Reading mutations in an antibody against a Ruminococcus DUF2185 protein

The surface this antibody Fv covers is a set of strands bearing aromatic and aliphatic side chains, bordered by an aspartate-rich loop and a loop with two histidines. It belongs to a DUF2185 domain-containing protein from Ruminococcus. Every structure and binding effect here is computed, not measured.

Target sequence: MKNTFPFADSPDVAVFTCCHITDEGEPVLYVSHDDDGYWQFLCGGHHSNEDARLVSLQYIYKLDNTVGETAELGDGQSAERSAVGEKWVVL

Starting antibody: VH: QVQLVQSGAEVKKPGASVKVSCKASGYTFTKYLIHWVRQAPGQGLEWMGWIKPKDGSTNYAQKVQGRVTMTADTSTSTAYMDLRSLRSDDTAVYYCARLDIAQRSAVWGQGTTVTVSS VL: DIVMTQTPLSLSVTPGQPASISCKSSQSLQNKRVFHFLYWYLQKPGQPPQLLIYEVSNRASGVPDRFSGSGSGTDFTLKISRVEAEDVGIYYCMQRDKSVLTFGQGTKVEIK

In silico complex, binder last:
């Protein structure tokens, strides 16, 4: 089966995530596509600097394919959802 | 090896314009932003804005909004900063910089001295 | 509009002695939904700035372990455990808020 990558960005680009997702298994509930084109894929909570992880966009997508539903977020947009499987709300 | 090489020093009169170039090499030019930062004599670093070479979008610092235009030529891998209506307090060294995502690494140009005097 | 305030603005240090530089932000850089990181740069005389510390406390490649960063919220500190002659220059903290960069005023470090 051919996997279609939904983001315009290369799968190799570096993106931010938090240790709650990478180390503790929390779901991706908040996505920010910053004004300068960088992405952040985060749990739903507030973060301290030590929570930060830098991973590939491919890593996040493989971890949770449903983040692909946010691929159309433009620069400066963000979205959140209450749980995996719920609709993303653009903020 | 990643390099940013800037155009040479400029001397201008008040009211003129200056256009500084920044030629990139050693990486994919369209993959990263180019920031512009200036430093007046004896003063600190002042961020001026960035350009996204991929699509030409920009974000300018409020202090220079309306007087600055940043452009990029992807065919020559060169970024430009054009500052208009020059004043004596625009006298500074102007740097271009490629700042990596998360600012984990940075490459700075050598700087371009712009002197504005009557 | 985040303002970064450094203290002191000038520091004269006997070689081998410690140095400490404070950077305060006008808004918290932590406990937000997205990351807002704090960085430290050194500008040696006649050179462009060079990255020392990224993400508050991580040394950039090639930076000696006598440099350390710490802090949280609005208060951040760069420490040099034993100042050497090559550490002379102006130190800047810098933050990124989404895509906007803001530098502190700089702290000039000299050897006395």
């Amino acid at each position: 089966m051919k996997n279609t990558f939904p983001f315009a960005d290369s799968p190799d680009v570096a993106v931010f995530t938090c240790c709650h997702i990478t180390d503790e298994g929390e779901p991706v509930l908040y996505v920010s596509h910053d004004d300068d084109g960088y992405w952040q894929f985060l749990c739903g909570g507030h973060h301290s600097n030590e929570d930060a992880r830098l991973v590939s966009l491919q890593y996040i997508y493989k971890l949770d394919n449903t983040v692909g539903e946010t691929a159309e977020l433009g620069d400066g947009q963000s979205a959140e959802r209450s749980a995996v499987g719920e609709k993303w709300v653009v903020l | 090896q990643v390099q940013l090489v800037q155009s040479g020093a400029e001397v201008k009169k008040p009211g003129a314009s200056v256009k500084v170039s920044c030629k990139a090499s050693g990486y994919t030019f369209t993959k990263y932003l180019i920031h512009w930062v200036r430093q007046a004599p004896g003063q600190g670093l002042e961020w001026m804005g960035w350009i996204k070479p991929k699509d030409g979008s920009t974000n300018y610092a409020q202090k220079v909004q309306g007087r600055v235009t940043m452009t990029a030529d992807t065919s020559t891998s060169t970024a430009y900063m054009d500052l208009r209506s020059l004043r004596s307090d625009d006298t500074a060294v102007y740097y271009c910089a490629r700042l990596d995502i998360a600012q984990r690494s940075a490459v700075w140009g050598q700087g371009t001295t712009v002197t504005v005097s009557s | 509009d985040i303002v970064m305030t450094q203290t002191p603005l000038s520091l004269s240090v006997t070689p081998g002695q410690p140095a400490s530089i404070s950077c305060k932000s006008s808004q918290s850089l932590q406990n937000k939904r997205v990351f807002h990181f704090l960085y430290w740069y050194l500008q040696k005389p006649g050179q462009p700035p060079q990255l020392l510390i990224y993400e508050v406390s991580n040394r950039a490649s090639g930076v000696p372990d006598r440099f350390s960063g710490s802090g949280s919220g609005t208060d951040f500190t760069l420490k040099i455990s034993r100042v050497e002659a090559e550490d002379v220059g102006i130190y800047y903290c810098m933050q990124r808020d989404k895509s906007v960069l803001t530098f502190g005023q700089g702290t000039k470090v000299e050897i006395k």

H: and L: mark the antibody's heavy and light chains, and residues without a prefix belong to the target. Numbering is sequential along each chain. Each candidate is built on, and compared with, the best design so far, called the parent sequence.

1. In CDR-H3, H:Ile101 touches Ala14 and Tyr38, with a backbone hydrogen bond to the latter, while H:Ala102 touches Phe16. Is H:I101P with H:A102T favourable or unfavourable for binding? Prediction: Favourable, and both mutations enter the parent sequence. The proline rests against Phe16 and Tyr38, and the threonine reaches Ala14, Phe16 and Leu54. Together they may cover this hydrophobic patch well enough to outweigh the lost hydrogen bond.

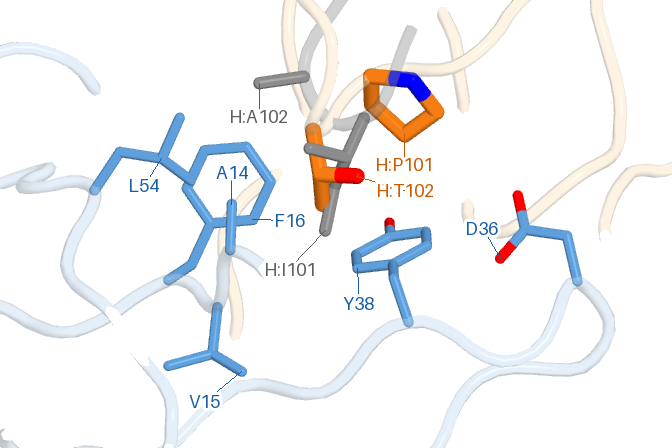
H:I101P and H:A102T near Ala14, Phe16, Tyr38 and Leu54, with old side chains gray, new ones orange and target residues blue. In every panel, a dashed line is a polar contact in that particular model; the text counts only contacts that most of the models share.

2. L:Lys32 in CDR-L1 shares a backbone-to-backbone hydrogen bond with His47. Does binding survive L:K32Y intact? Prediction: No, it weakens. The tyrosine lies against His46, but the hydrogen bond goes, as does a contact between L:Glu55 and Phe16. The ring may shift the loop out of position.

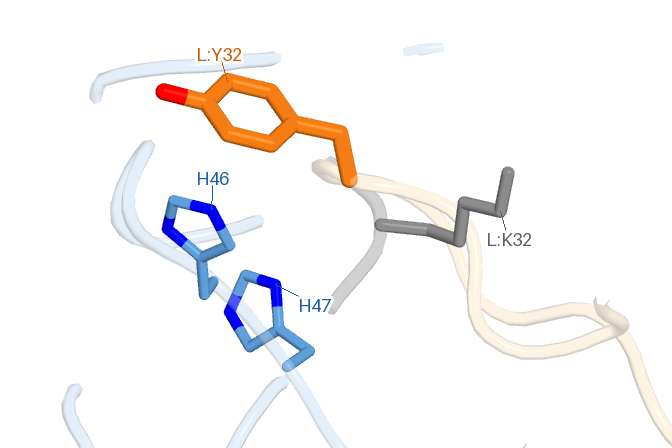
L:K32Y beside His46 and His47.

3. L:Arg96 in CDR-L3 forms a salt bridge with Asp36. Does L:R96N make the antibody bind better? Prediction: No, binding stays about the same, and the parent sequence stands. The asparagine finds no lasting contact, but H:Lys52 gains a salt bridge with Asp35, which may compensate.

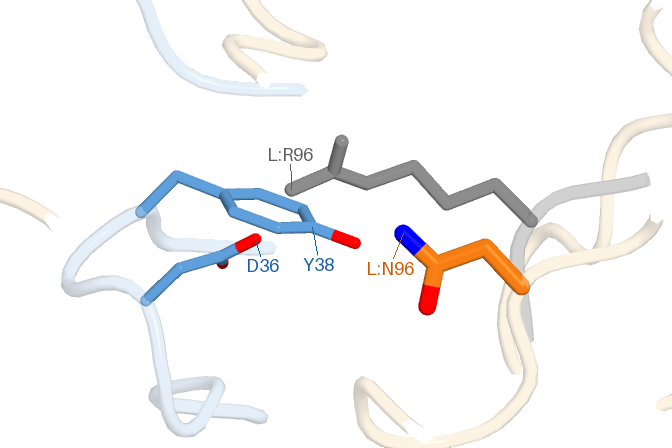
L:R96N beside Asp36 and Tyr38.

4. L:Phe37 in CDR-L1 touches Phe16, Asn49 and Ala52, and L:Ser99 in CDR-L3 hydrogen-bonds to Asp36. After L:F37T and L:S99R, does the antibody bind more or less avidly? Prediction: Less avidly, it seems. The threonine retains only Phe16, the arginine lies against Asp35, and other antibody residues pick up Asp36. Losing the ring is a plausible cost, though the two mutations are not separated here.

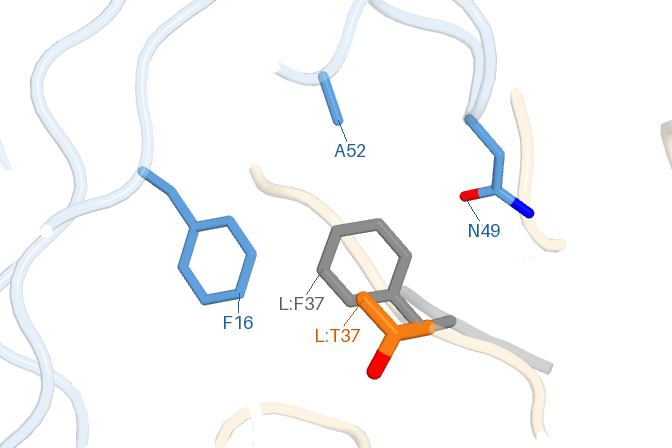
L:F37T with Phe16, Asn49 and Ala52.

5. Consider H:L33Y in CDR-H1, where the leucine rests against Asp36. Does it raise, lower or preserve binding? Prediction: Preserves it, and the parent sequence keeps its leucine. The tyrosine touches Asp35 and Asp36 and hydrogen-bonds to Asp75 and the backbones of Asp35 and Gly37. These bonds may only repay the cost of stripping water from the polar groups.

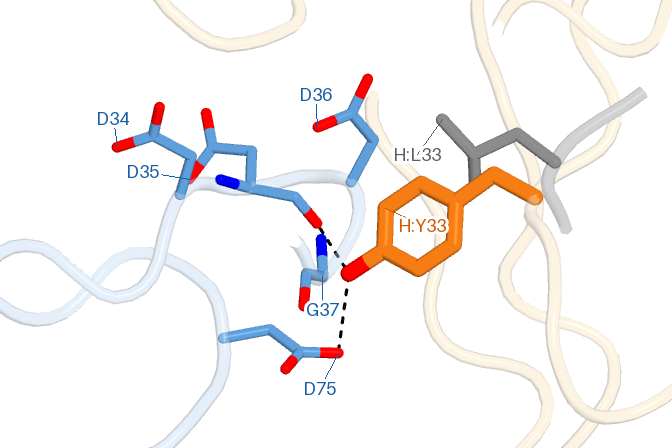
H:L33Y with Asp35, Asp36, Gly37 and Asp75.

6. H:Arg104 in CDR-H3 touches Leu54. L:Phe35 in CDR-L1 nestles among Thr17, Cys18, Leu42, His47, Ser48, Asp51 and Ala52, its backbone hydrogen-bonded to Gln40. Is H:R104M with L:F35N favourable or unfavourable? Prediction: Unfavourable. The methionine makes no lasting contact, and the asparagine engages only Gln40. Vacating the phenylalanine's pocket probably matters, though either mutation could contribute.

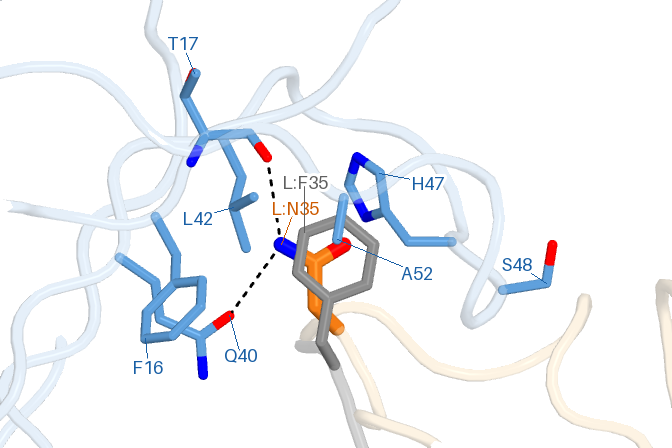
L:F35N with Thr17, Gln40, Leu42, His47 and Ala52.

7. L:Gln30 in CDR-L1 only grazes His47 and Ser48. Does binding survive L:Q30D intact? Prediction: Yes, and it improves greatly, so this candidate becomes the parent sequence. The aspartate brushes the same residues plus Asn49. Such faint contacts do not explain the size of the gain.

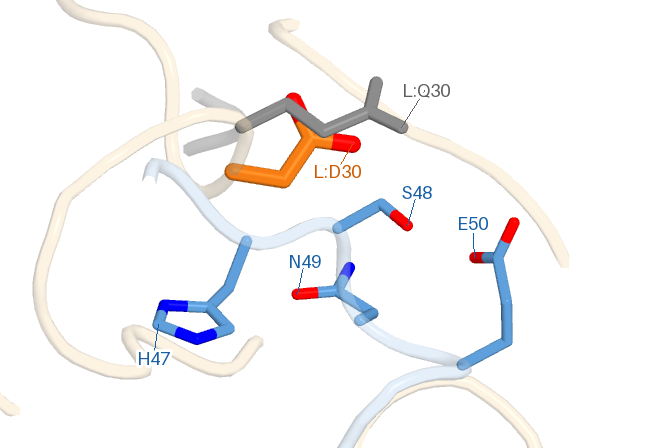
L:Q30D near His47, Ser48, Asn49 and Glu50.

8. H:Leu99 in CDR-H3 has no stable partner on the target, while L:Ser99 now hydrogen-bonds to Asp35 and touches Asp36. Do H:L99F and L:S99K make the antibody bind better? Prediction: Yes, binding goes up, and both are carried forward. The phenylalanine grazes Tyr38, the lysine lies against Asp35, and L:Asp30 gains a hydrogen bond to the Asn49 backbone. Positive charge should suit the acidic loop, but neither mutation can be credited alone, and arginine at this light-chain position was part of an unfavourable pair.

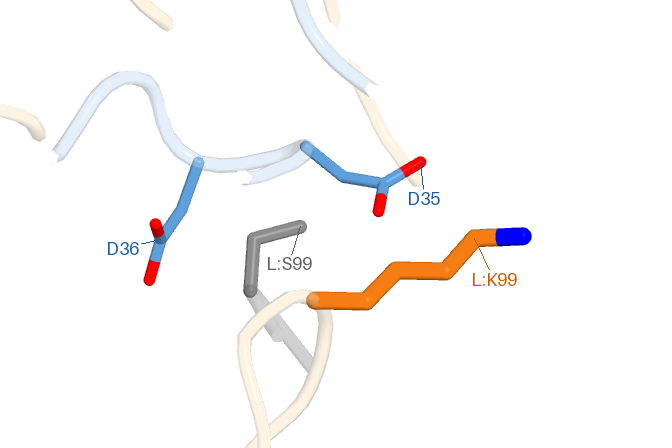
L:S99K beside Asp35 and Asp36.

9. L:Phe37 still contacts Phe16, Asn49 and Ala52. After L:F37Q, does the antibody bind more or less avidly? Prediction: Far less avidly, it seems. The complex cannot be modelled reliably, so the glutamine's contacts are unknown. A flexible polar side chain is probably a poor substitute for a ring against Phe16 and Ala52.

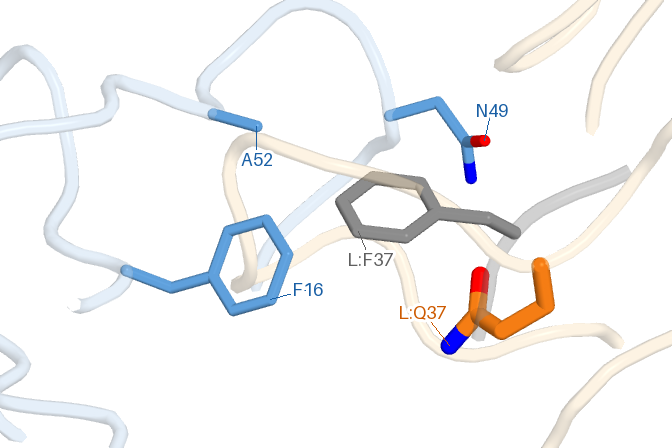
L:F37Q laid onto the parent sequence's pose, with Phe16, Asn49 and Ala52.

10. Consider L:E55M in CDR-L2, where the glutamate just brushes Phe16. Does it raise, lower or preserve binding? Prediction: Lowers it. The methionine settles against Phe16 and Leu54, but H:Arg104 loses its own contact with Leu54. The added hydrophobic contact may come at the price of unsettling a useful neighbour.

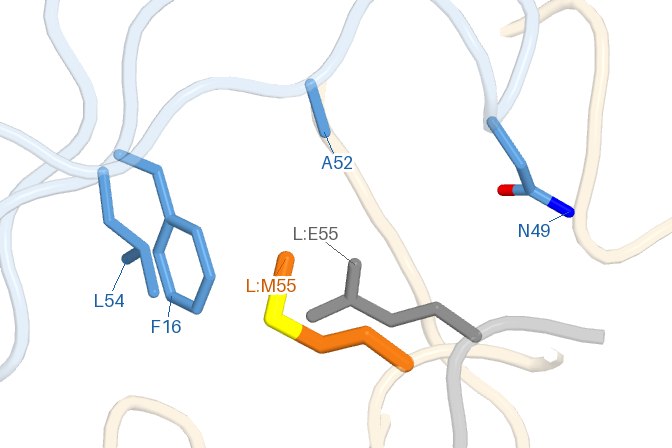
L:E55M with Phe16, Asn49, Ala52 and Leu54.

11. H:Asp100 in CDR-H3 sits against Tyr38 and hydrogen-bonds to it. Is H:D100I favourable or unfavourable for binding? Prediction: Strongly unfavourable. The isoleucine holds no lasting contact. Its side chain cannot accept a hydrogen bond, and its branched shape may also disturb the loop.

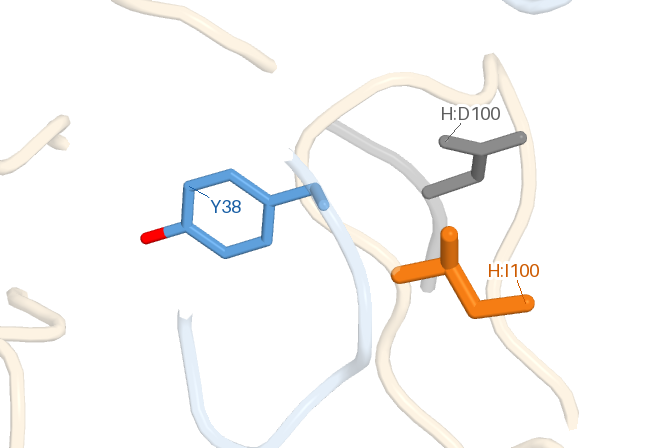
H:D100I beside Tyr38.

12. L:Phe35 is now surrounded by Cys18, Leu42, His47, Asn49, Asp51 and Ala52, with its backbone bonded to Gln40. Does binding survive L:F35G intact? Prediction: No, it weakens sharply. The glycine keeps none of these contacts. Its neighbours lose hydrogen bonds to the backbones of Gly44, His47 and Asn49, while gaining salt bridges with Glu80 and Asp34. The ring appears both to fill a pocket and to position CDR-L1.

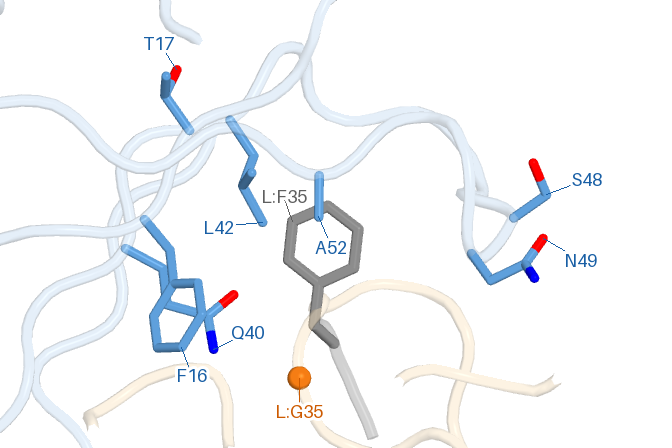
L:F35G with Gln40, Leu42, Asn49 and Ala52.

13. L:F37Y adds a hydroxyl to the ring that touches Phe16, Asn49 and Ala52. Does it make the antibody bind better? Prediction: No, it binds far worse. The tyrosine keeps only Phe16, and L:Arg96 loses a salt bridge with Asp34, although L:Lys98 gains a hydrogen bond to Ser32. Taken with threonine and glutamine, this suggests a site suited to a nonpolar ring, with little room to spare.

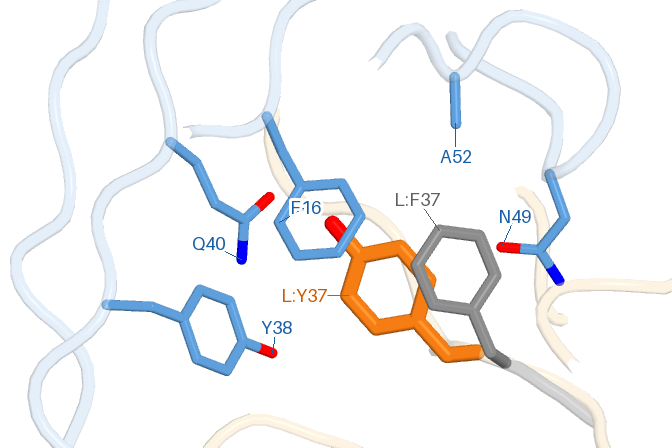
L:F37Y with Phe16, Tyr38, Gln40, Asn49 and Ala52.

14. In the current parent sequence, L:Arg96 forms salt bridges with both Asp34 and Asp36. After L:R96N in this setting, does the antibody bind more or less avidly? Prediction: Less avidly, it seems. The asparagine only skims Asp36, and H:Lys52 loses a hydrogen bond to the Asp35 backbone. The mutation looks neutral in candidate 3, perhaps because there it costs one bridge and another forms.

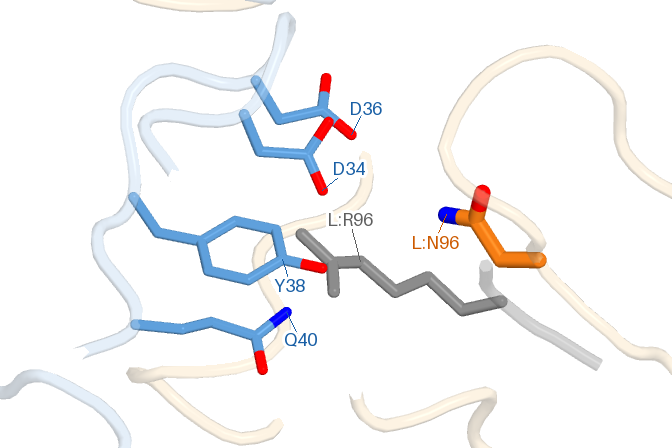
L:R96N with Asp34, Asp36, Tyr38 and Gln40.

15. Consider H:R104W, where the arginine leans on Leu54. Does it raise, lower or preserve binding? Prediction: Lowers it. The tryptophan also touches Leu54, so the contacts do not explain the loss. Arginine's particular shape or polar tip may matter.

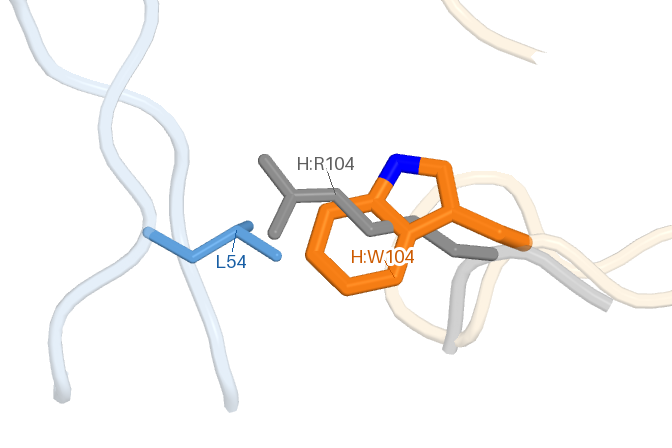
H:R104W beside Leu54.

16. H:Arg104 touches Leu54, whereas L:Leu38 in CDR-L1 has no regular contact with the target. Is H:R104K with L:L38V favourable or unfavourable? Prediction: Strongly unfavourable. The lysine hardly reaches Leu54, and the valine stays off the target. This small change in contacts does not account for so large a loss, and neither mutation can be singled out.

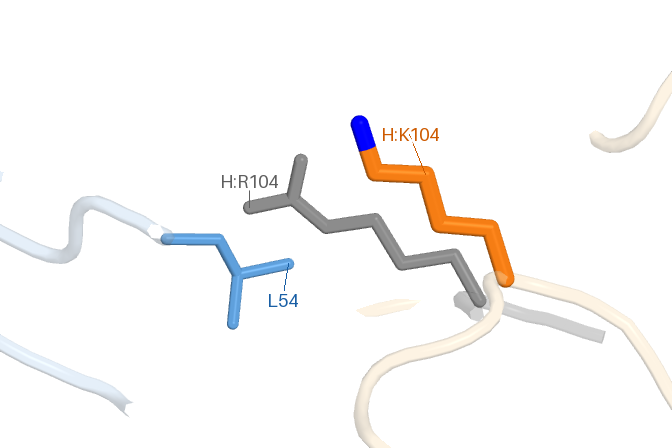
H:R104K beside Leu54.

17. H:Trp50 in CDR-H2 covers Asp35 and Asp36, while L:Asp30 touches Ser48 and hydrogen-bonds to the Asn49 backbone. Does binding survive H:W50N and L:D30Q intact? Prediction: No, it weakens greatly. The asparagine lets go of the acidic loop, and the glutamine only grazes His47, Ser48 and Asn49. Candidate 7 suggests that the return to glutamine is costly, but the tryptophan's share is unknown.

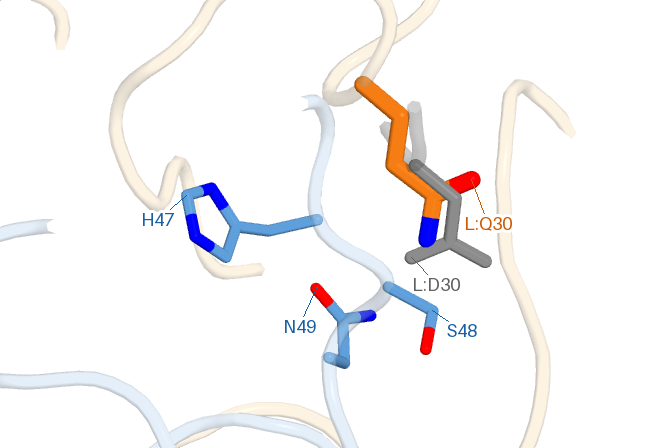
L:D30Q near His47, Ser48 and Asn49.

18. L:Leu38 makes no lasting contact with the target. Does L:L38T make the antibody bind better? Prediction: Yes, binding goes up, and the mutation is kept. The threonine also stays clear of the target, so contacts offer no explanation. An indirect effect on the loop carrying L:Phe35 and L:Phe37 is possible.

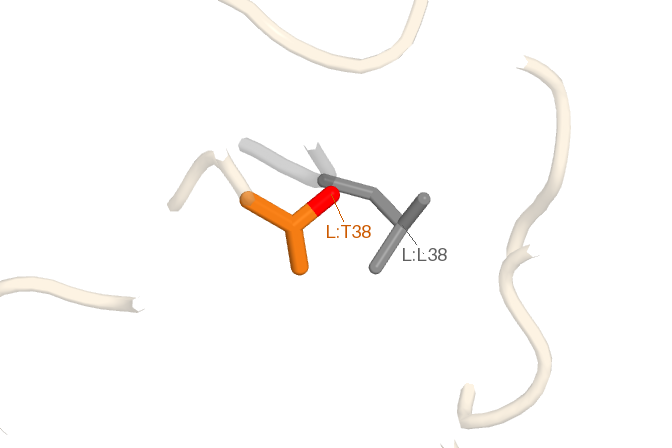
L:L38T, with no target residue close enough to draw.

Candidate 18 is the best design overall and is predicted to bind far better than the starting antibody. It carries H:L99F, H:I101P, H:A102T, L:Q30D, L:L38T and L:S99K.

Final antibody: VH: QVQLVQSGAEVKKPGASVKVSCKASGYTFTKYLIHWVRQAPGQGLEWMGWIKPKDGSTNYAQKVQGRVTMTADTSTSTAYMDLRSLRSDDTAVYYCARFDPTQRSAVWGQGTTVTVSS VL: DIVMTQTPLSLSVTPGQPASISCKSSQSLDNKRVFHFTYWYLQKPGQPPQLLIYEVSNRASGVPDRFSGSGSGTDFTLKISRVEAEDVGIYYCMQRDKKVLTFGQGTKVEIK

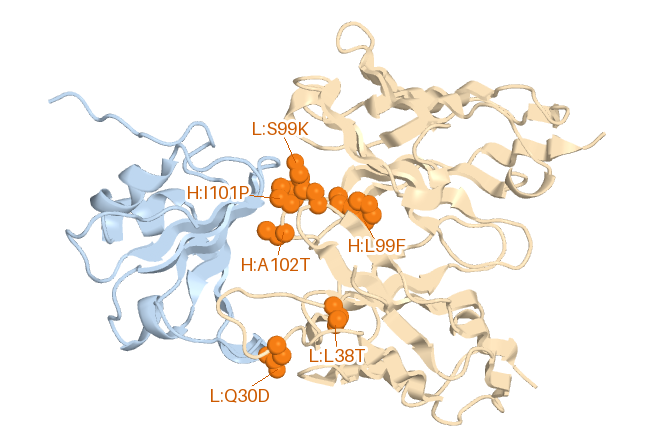
The whole final complex, with the target pale blue, the antibody pale orange and side chains that differ from the start as orange spheres.

What does this target want from a binder? The predictions favour an interface anchored by two phenylalanines in CDR-L1: L:Phe35 in the pocket around Cys18, Leu42 and His47, and L:Phe37 against Phe16, Asn49 and Ala52. Around them, they favour backbone pairing with His47, the short acidic L:Asp30 near the Asn49 backbone, and the small polar L:Thr38 away from the contact surface.

In CDR-H3, they favour H:Pro101 and H:Thr102 together over Tyr38 and Phe16, and H:Arg104 against Leu54. They also favour keeping H:Asp100, although its bond to Tyr38 is not among the final model's contacts. The acidic loop is met by positive charge: in that model L:Arg96 pairs with Asp34 and Asp36, H:Lys52 with Asp35, and L:Lys99, tested only alongside H:Phe99, with Asp35 and Asp75.

The predictions argue against shrinking either anchoring phenylalanine or making it polar, against bulky rings in place of L:Lys32 or H:Arg104, and against the hydrophobic replacements tried for H:Asp100 and L:Glu55. Extra contacts alone do not ensure better predicted binding, especially when a neighbour loses its own.